A nanobody against acylphosphatase, changed step by step

Acylphosphatase is a small enzyme that breaks down acyl phosphates, and here it is the target for a nanobody, a single-domain antibody that reaches its partner mainly through three loops: CDR1, CDR2 and CDR3. We start from one nanobody, change one or two residues at a time, and ask what each change does at the interface. All the structures and binding outcomes below are computed by a prediction model; none has been measured in a laboratory.

The target sequence is: MTRRVRALVSGDVQGVGYRWFVRGRAQERGLGGSATNLADGRVEVVLEGPDDDVLAVLRGLTGPDAAGRPTGADVVDEDPQSESGFRTG

The starting nanobody is: QVQLQESGGGLVQAGGSLKLSCTASGLSIRYHDMGWFRQIARKKREFVASIDSVDGSTNYLDSVKGRFIISRDDAKNTLYLQMNSLKPEDTAVYYCAAVFMVYDPRDPEEYEYWGQGTQVTVSS

Structure prediction before any mutation:
């Protein structure tokens, strides 16, 4: 099944390589989506692709290998948008 | 904004049953570790039950095992606590709690979001 999630990641996550960390993990699994710095200091992460691959990347967003110091995430489901490729902004 | 809202509390006689609900907005509970805690006035919040977001595994306070059942309905974005064989010592305010991931699901300090609570009163 194809899944799309949006995660708002909090912590020390801007200016520390976090978006590149997410892109790397998404690219390893061929996921579409994005990682975007928000004005409030969080990073917005969108992941789209096969269920197991999306869940694996999602659960690593605050894991010990993450760049910076992520402290939490607020996650919602979204309708799939057929995105390919992963963007950073 | 994330909100958790409990419902289903009330007055019940010992031996009776209640089912608590907790509806979330601003997050999908599927991706979050969820728990129920309870509090008697002037005491610390006591862990009651938890359900893990990854594998659905559950934990229970020893005194409620076999009587209480935690469950979730991801489509309704709602967490439940079925409470059976209620005893007067179960009287408390019950709180729903959520966080992206916990290390120790029994530790209330690890949970980020909390509901306002629902009163359960068990009379003898």
């Amino acid at each position: 099944m194809t899944r799309r999630v949006r995660a708002l990641v909090s912590g020390d996550v801007q200016g520390v390589g976090y978006r590149w960390f997410v892109r790397g993990r998404a690219q390893e699994r061929g996921l579409g989506g994005s990682a975007t710095n928000l004005a409030d200091g969080r990073v917005e992460v969108v992941l789209e692709g096969p269920d197991d691959d999306v869940l694996a990347v999602l659960r690593g967003l605050t894991g010990p290998d993450a760049a910076g110091r992520p402290t939490g995430a607020d996650v919602v489901d979204e309708d799939p948008q057929s995105e390919s490729g992963f963007r950073t902004g | 904004q994330v909100q958790l809202q409990e419902s289903g509390g009330g007055l019940v006689q010992a031996g009776g049953s209640l089912k608590l609900s907790c509806t979330a907005s601003g997050l999908s509970i599927r991706y979050h570790d969820m728990g129920w805690f309870r509090q008697i006035a002037r005491k610390k919040r006591e862990f009651v039950a938890s359900i893990d977001s990854v594998d659905g595994s559950t934990n229970y306070l020893d005194s409620v095992k076999g009587r209480f059942i935690i469950s979730r309905d991801d489509a309704k974005n709602t967490l439940y606590l079925q409470m059976n064989s209620l005893k007067p010592e179960d009287t408390a305010v019950y709180y729903c709690a959520a966080v992206f991931m916990v290390y120790d699901p029994r530790d209330p300090e690890e949970y980020e979001y909390w509901g306002q609570g629902t009163q359960v009163t068990v009379s003898s």

Residues in both chains are numbered sequentially from the first one shown, so the nanobody numbers don't follow an antibody scheme.

In the starting model, the nanobody sits against target strand residues R3, V5 and A73 to D77, and reaches over to helix residues L55, L58 and R59 and loop residue T62. CDR1 does much of the work. The backbone of S28 pairs with the backbone of target V75, R30 and Y31 reach target D77, and H32 lies beside V75. From CDR2, V54 rests on target R59. From CDR3, F100 fills a mostly greasy patch, while E112 and Y113 sit by target D74.

Each design below is compared with the working design, meaning the best so far. A design predicted to bind better becomes the new working design; any other is set aside.

The first mutation is F100V, in CDR3. Versus the working design, it is predicted to bind far worse. F100 packs against target L58, T62, A73 and V75. With valine there, the model no longer settles on a trustworthy placement for the nanobody, so there are no new contacts to compare. A likely reason is size: valine is much smaller than phenylalanine and has no aromatic ring to cover that patch.

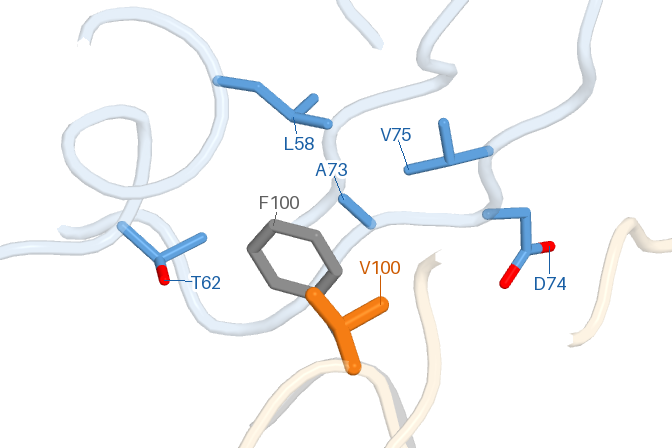
Close-up of F100V, with the variant laid onto the earlier design's pose: the old side chain is gray, the new one orange, and target residues L58, T62, A73, D74 and V75 are blue. These views use one predicted model apiece and draw its polar contacts as dashes; the text follows the consensus of the predictions, so the two can differ.

Next comes Y113F, near the end of CDR3. The design with this mutation is predicted to be a far weaker binder than the working design. Y113 both packs against target D74 and hydrogen-bonds to it. F113 keeps the packing but, lacking the hydroxyl, loses the hydrogen bond. H32 now packs on D74 too, and E112 no longer crowds that acid, yet neither change rescues the prediction. The lost hydrogen bond probably matters most.

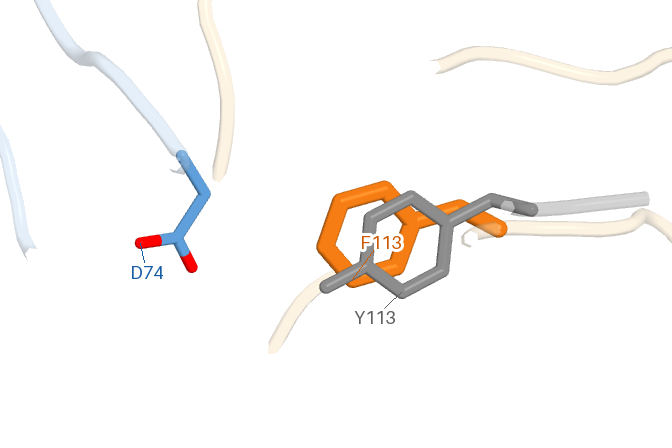
Close-up of Y113F beside target residue D74.

Y31L changes the middle of CDR1. The nanobody bearing it is predicted to engage the target far less tightly than the working design does. Y31 hydrogen-bonds to target R3 and D77 and packs among R3, V5, L55, L58, V75 and D77. With leucine, the predicted placement becomes unreliable. Leucine is greasy enough for part of this site, but it can't form the hydrogen bonds, which may be why it falls short.

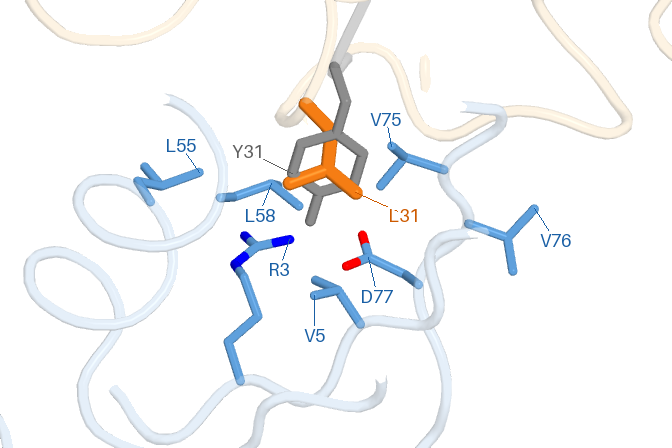
Close-up of Y31L, with target residues R3, V5, L55, L58, V75, V76 and D77.

S28V is also in CDR1. Versus the working design, it is predicted to bind far worse. The backbone of S28 pairs with that of target V75, while its side chain packs on V76 and hydrogen-bonds to the backbone of D77. Valine has no hydroxyl to make that last bond, a plausible cause of the drop, though the model offers no dependable pose in which to check.

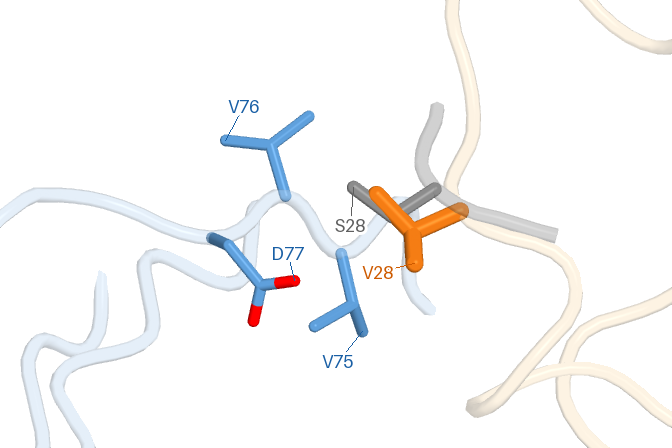
Close-up of S28V, with target residues V75, V76 and D77.

H32S sits at the end of the same CDR1 stretch. The design with this mutation is predicted to be a weaker binder than the working design. The H32 side chain hydrogen-bonds to the backbone of target A73 and packs on V75. S32 holds no lasting contact with the target. Serine is polar but small, so it probably can't span the gap that histidine fills.

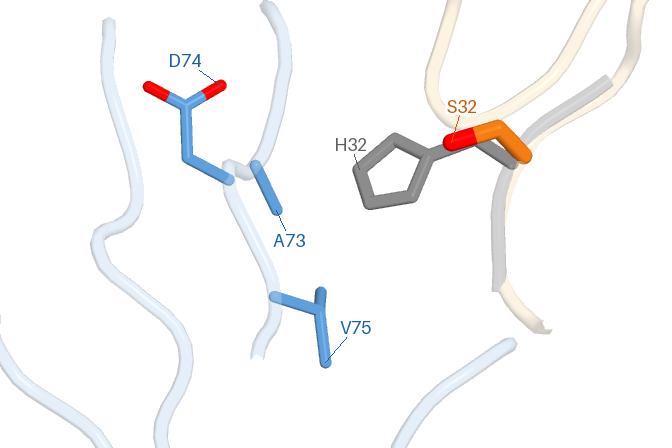
Close-up of H32S, with target residues A73, D74 and V75.

G26A is at the start of CDR1. The nanobody bearing it is predicted to engage the target about as tightly as the working design does, so it isn't carried forward. G26 only grazes target V76, and A26 does the same. One added methyl group at the fringe of the interface seems to change little.

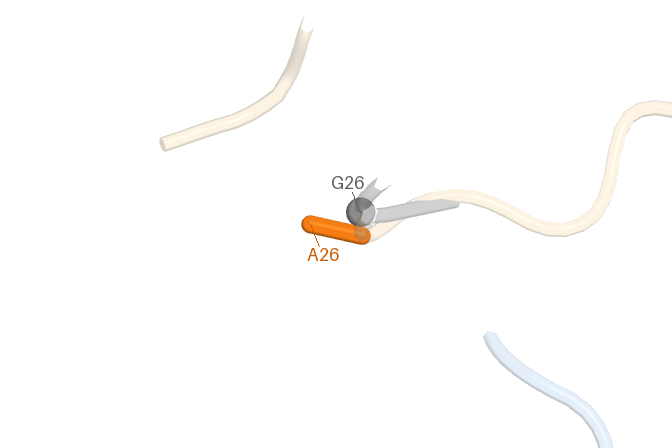
Close-up of G26A, where no target residue is close enough to be drawn.

R30I returns to the heart of CDR1. Versus the working design, it is predicted to bind about equally well, and it too is set aside. R30 forms a salt bridge with target D77 but also lies against R3, which carries the same positive charge. I30 has only slight contact with either. Perhaps the attraction and the repulsion roughly cancel, so that losing both costs little.

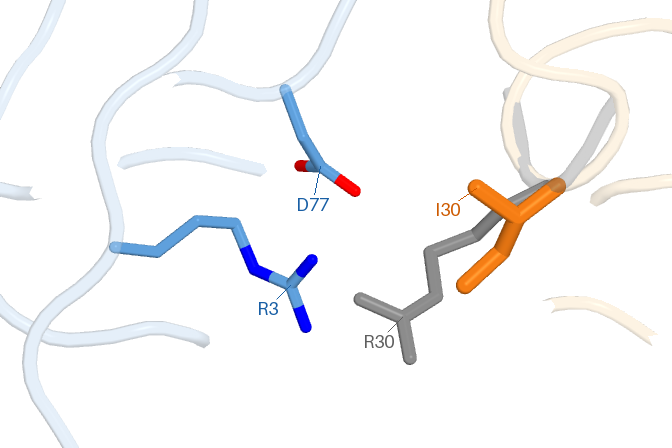
Close-up of R30I, with target residues R3 and D77.

M101Q is in CDR3, next to F100. The design with this mutation is predicted to be a stronger binder than the working design, and it takes over that role. M101 has only glancing contact with target R59 and T62. Q101 hydrogen-bonds to T62. The likely gain is polarity: glutamine can bond with the threonine, whereas methionine offers it little.

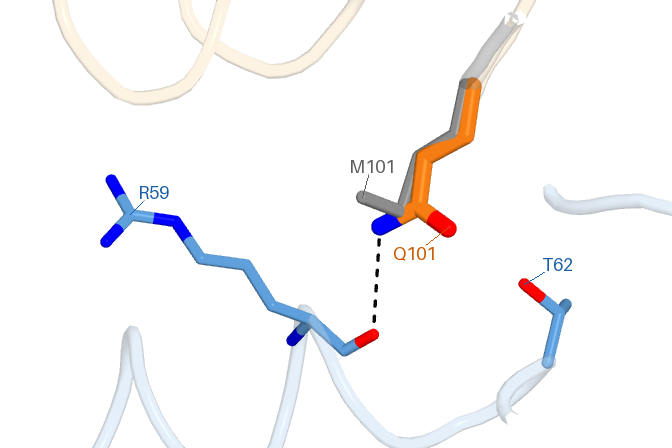
Close-up of M101Q, with target residues R59 and T62.

H32V revisits the end of CDR1. The nanobody bearing it is predicted to engage the target far less tightly than the working design does. H32 now hydrogen-bonds to the backbone of both target A73 and V75, besides packing on V75. With valine the model finds no pose it can stand behind. Valine could offer greasy contact but no side-chain hydrogen bond, which may explain the fall.

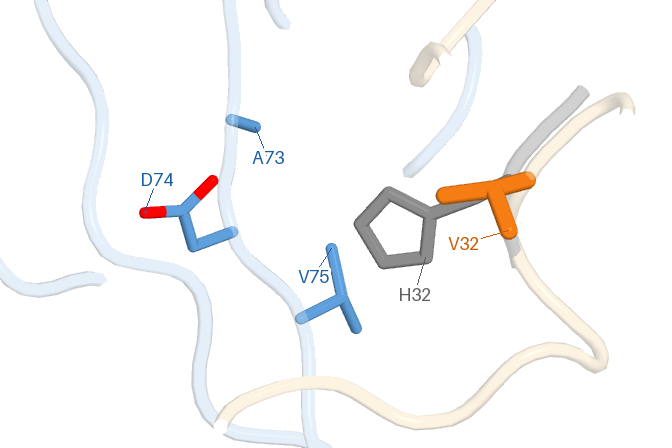
Close-up of H32V, with target residues A73, D74 and V75.

L27F lies just before S28 in CDR1. Versus the working design, it is predicted to bind far worse. Both L27 and F27 only brush target V75 and V76, so the direct contacts don't explain the result. The neighbors do change: S28 loses its hydrogen bond to the backbone of D77, and H32 loses the one to the backbone of V75. The bulkier ring may be disturbing the loop.

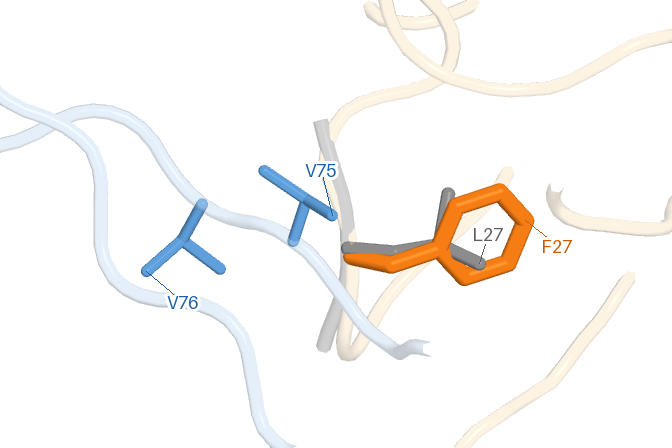
Close-up of L27F, with target residues V75 and V76.

V102P is in CDR3, beside Q101. The design with this mutation is predicted to be a stronger binder than the working design, so it is kept. Neither V102 nor P102 has a lasting contact with the target, but Q101 next door now also packs on target R59. Proline is more rigid than valine, and it may favor a loop shape that suits Q101, though the contacts can't prove it.

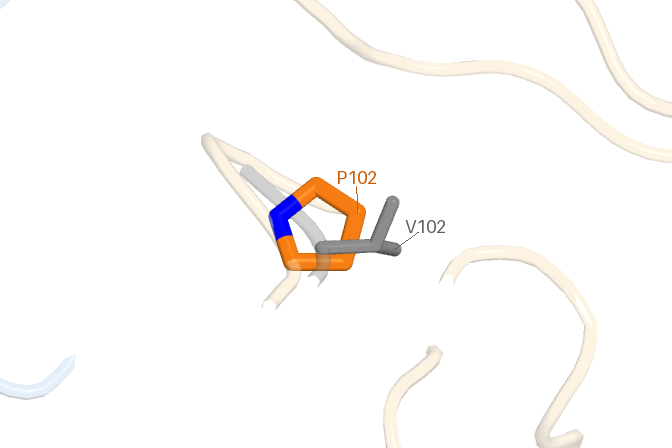
Close-up of V102P, where no target residue is close enough to be drawn.

F100W and Q101D come together in CDR3. The nanobody bearing both is predicted to engage the target less tightly than the working design does. W100 keeps all of F100's contacts and adds packing on target G72 and a hydrogen bond to T62. Q101, however, had been packing on R59 and hydrogen-bonding to its backbone and to T62, and D101 merely skims T62. The shorter aspartate may cost more than the tryptophan gains, but the pair can't be separated.

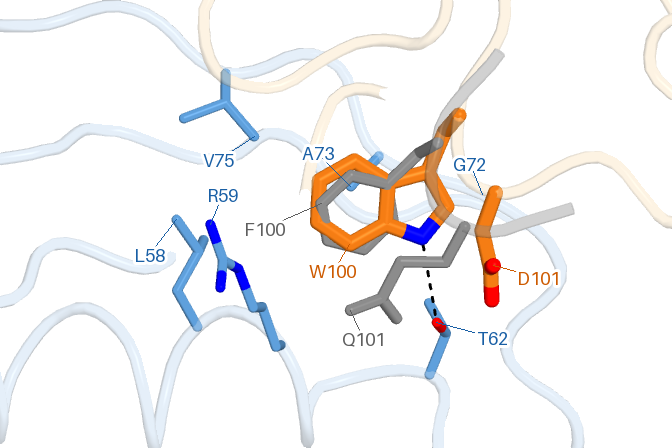
Close-up of F100W and Q101D, with target residues L58, R59, T62, G72, A73 and V75.

Y113F is tried again, now in the improved background. Versus the working design, it is predicted to bind worse. As before, F113 packs on target D74 without the hydrogen bond that Y113 makes. The framework residue V2 picks up packing on D74, and E112 again moves out of that acid's reach, but the balance is still unfavorable. The missing hydroxyl remains the simplest explanation.

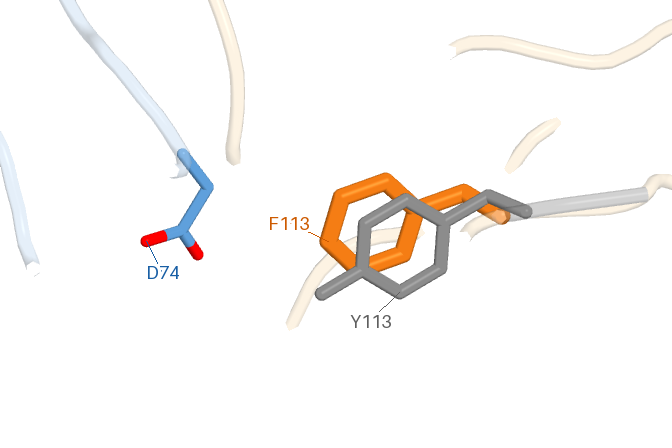
Close-up of Y113F in the improved background, beside target residue D74.

S53E is in CDR2. The design with this mutation is predicted to be a weaker binder than the working design. S53 has no steady contact with the target, while E53 forms a salt bridge with target R59. At the same time, Q101 loses its hydrogen bonds to the backbone of R59 and to T62. The new charge pair seems to come at the expense of contacts already in place.

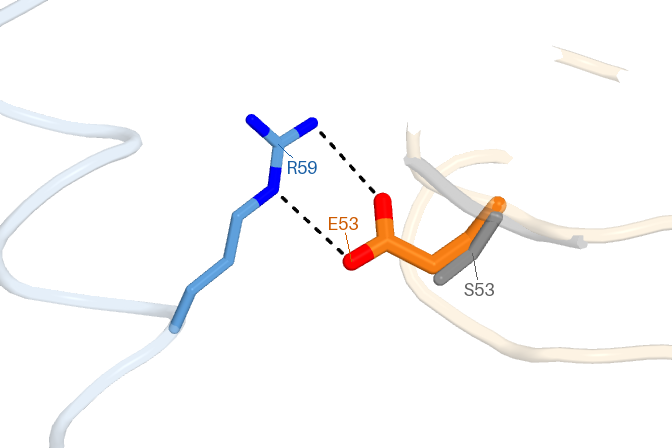
Close-up of S53E beside target residue R59.

E112T and Y113N arrive together at the end of CDR3. The nanobody bearing both is predicted to engage the target more tightly than the working design does, and it becomes the new reference. E112 held a negative charge near target D74, also negative; T112 is neutral and touches D74 only lightly. N113 gives up the packing of Y113 but keeps a hydrogen bond to D74, and V2 now packs there. Less repulsion may help, but the two mutations share any credit.

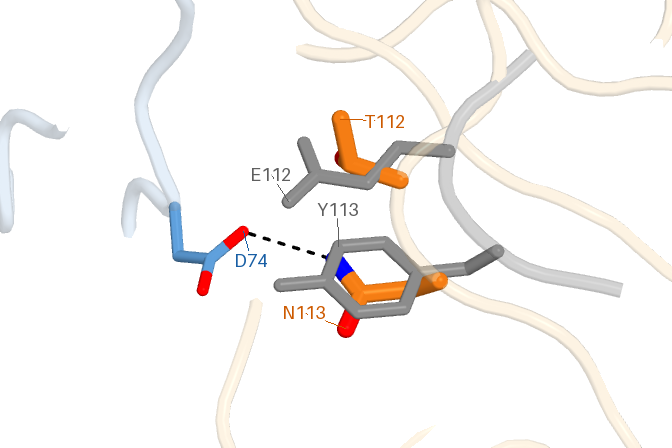
Close-up of E112T and Y113N beside target residue D74.

S28V and H32R are paired in CDR1. Versus the working design, this design is predicted to bind far worse. The whole nanobody shifts on the target. The backbone of V28 now bonds to D77 instead of pairing with V75, and R32 forms a salt bridge with D77 and a hydrogen bond to the backbone of V75. R30 leaves D77 for target D51 and D52, and V2 loses its packing on D74. The new charge pairs apparently don't repay the loss of the old arrangement, and neither mutation can be blamed alone.

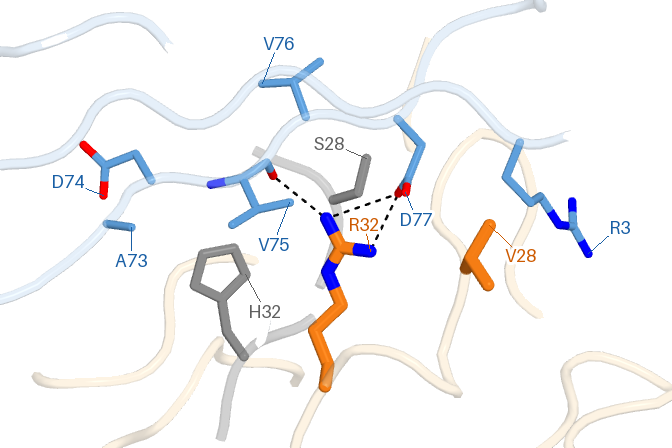
Close-up of S28V and H32R, with target residues R3, A73, D74, V75, V76 and D77.

V54E in CDR2 and Y103R in CDR3 are made together. The design with both is predicted to be a stronger binder than the working design, and it is carried forward. V54 only packs on target R59; E54 still packs there and adds a salt bridge. Unlike with E53, Q101 keeps its bonds to R59 and T62. Neither Y103 nor R103 has a steady contact with the target, so opposite charges at E54 and R59 are the visible gain, but any share owed to R103 remains unknown.

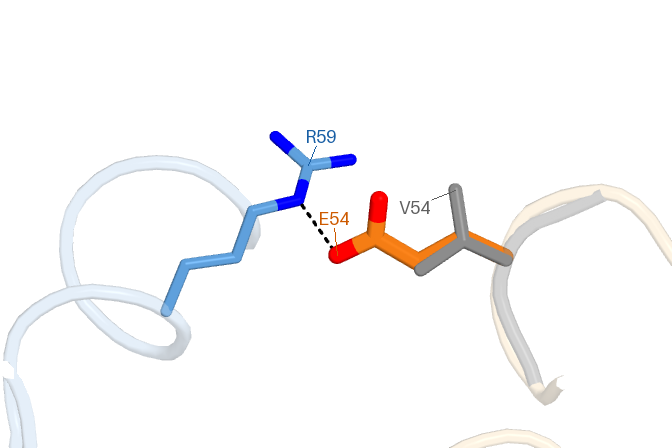
Close-up of V54E beside target residue R59.

That last design is the overall best, predicted to bind far better than the starting one. It carries V54E, M101Q, V102P, Y103R, E112T and Y113N.

The final nanobody is: QVQLQESGGGLVQAGGSLKLSCTASGLSIRYHDMGWFRQIARKKREFVASIDSEDGSTNYLDSVKGRFIISRDDAKNTLYLQMNSLKPEDTAVYYCAAVFQPRDPRDPEEYTNWGQGTQVTVSS

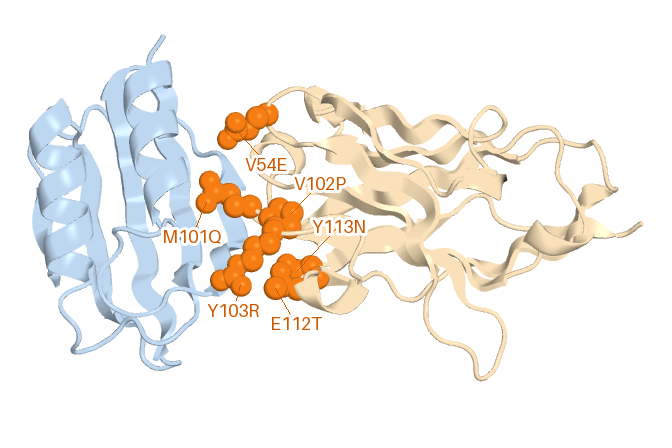
The whole final complex, with the target pale blue, the nanobody pale orange, and the side chains that differ from the start shown as orange spheres.

What does this target want from a binder? The predictions favor keeping CDR1 nearly intact. Position 28 calls for a small side chain with a hydroxyl, 31 for a tyrosine that can both pack and hydrogen-bond, and 32 for histidine: serine and valine each fare worse there, as does arginine when paired with S28V. Position 27 doesn't welcome a bulkier ring, while 26 and 30 tolerate the changes tried.

In CDR3, the predictions favor a large aromatic at 100. Phenylalanine is the safe choice, since tryptophan was tested only alongside Q101D. Glutamine suits 101, where it reaches target R59 and T62, and proline suits 102, for reasons the contacts only partly show. Position 113 needs a side chain that hydrogen-bonds to target D74, and a neutral residue at 112 looks sensible beside that acid, though it was tested only together with Y113N.

Target R59 appears to welcome a negative charge from position 54, but not from 53, where it disturbs Q101. The things to avoid are trading away a hydrogen bond for grease, shrinking the aromatic at 100, and adding a salt bridge that displaces contacts already working.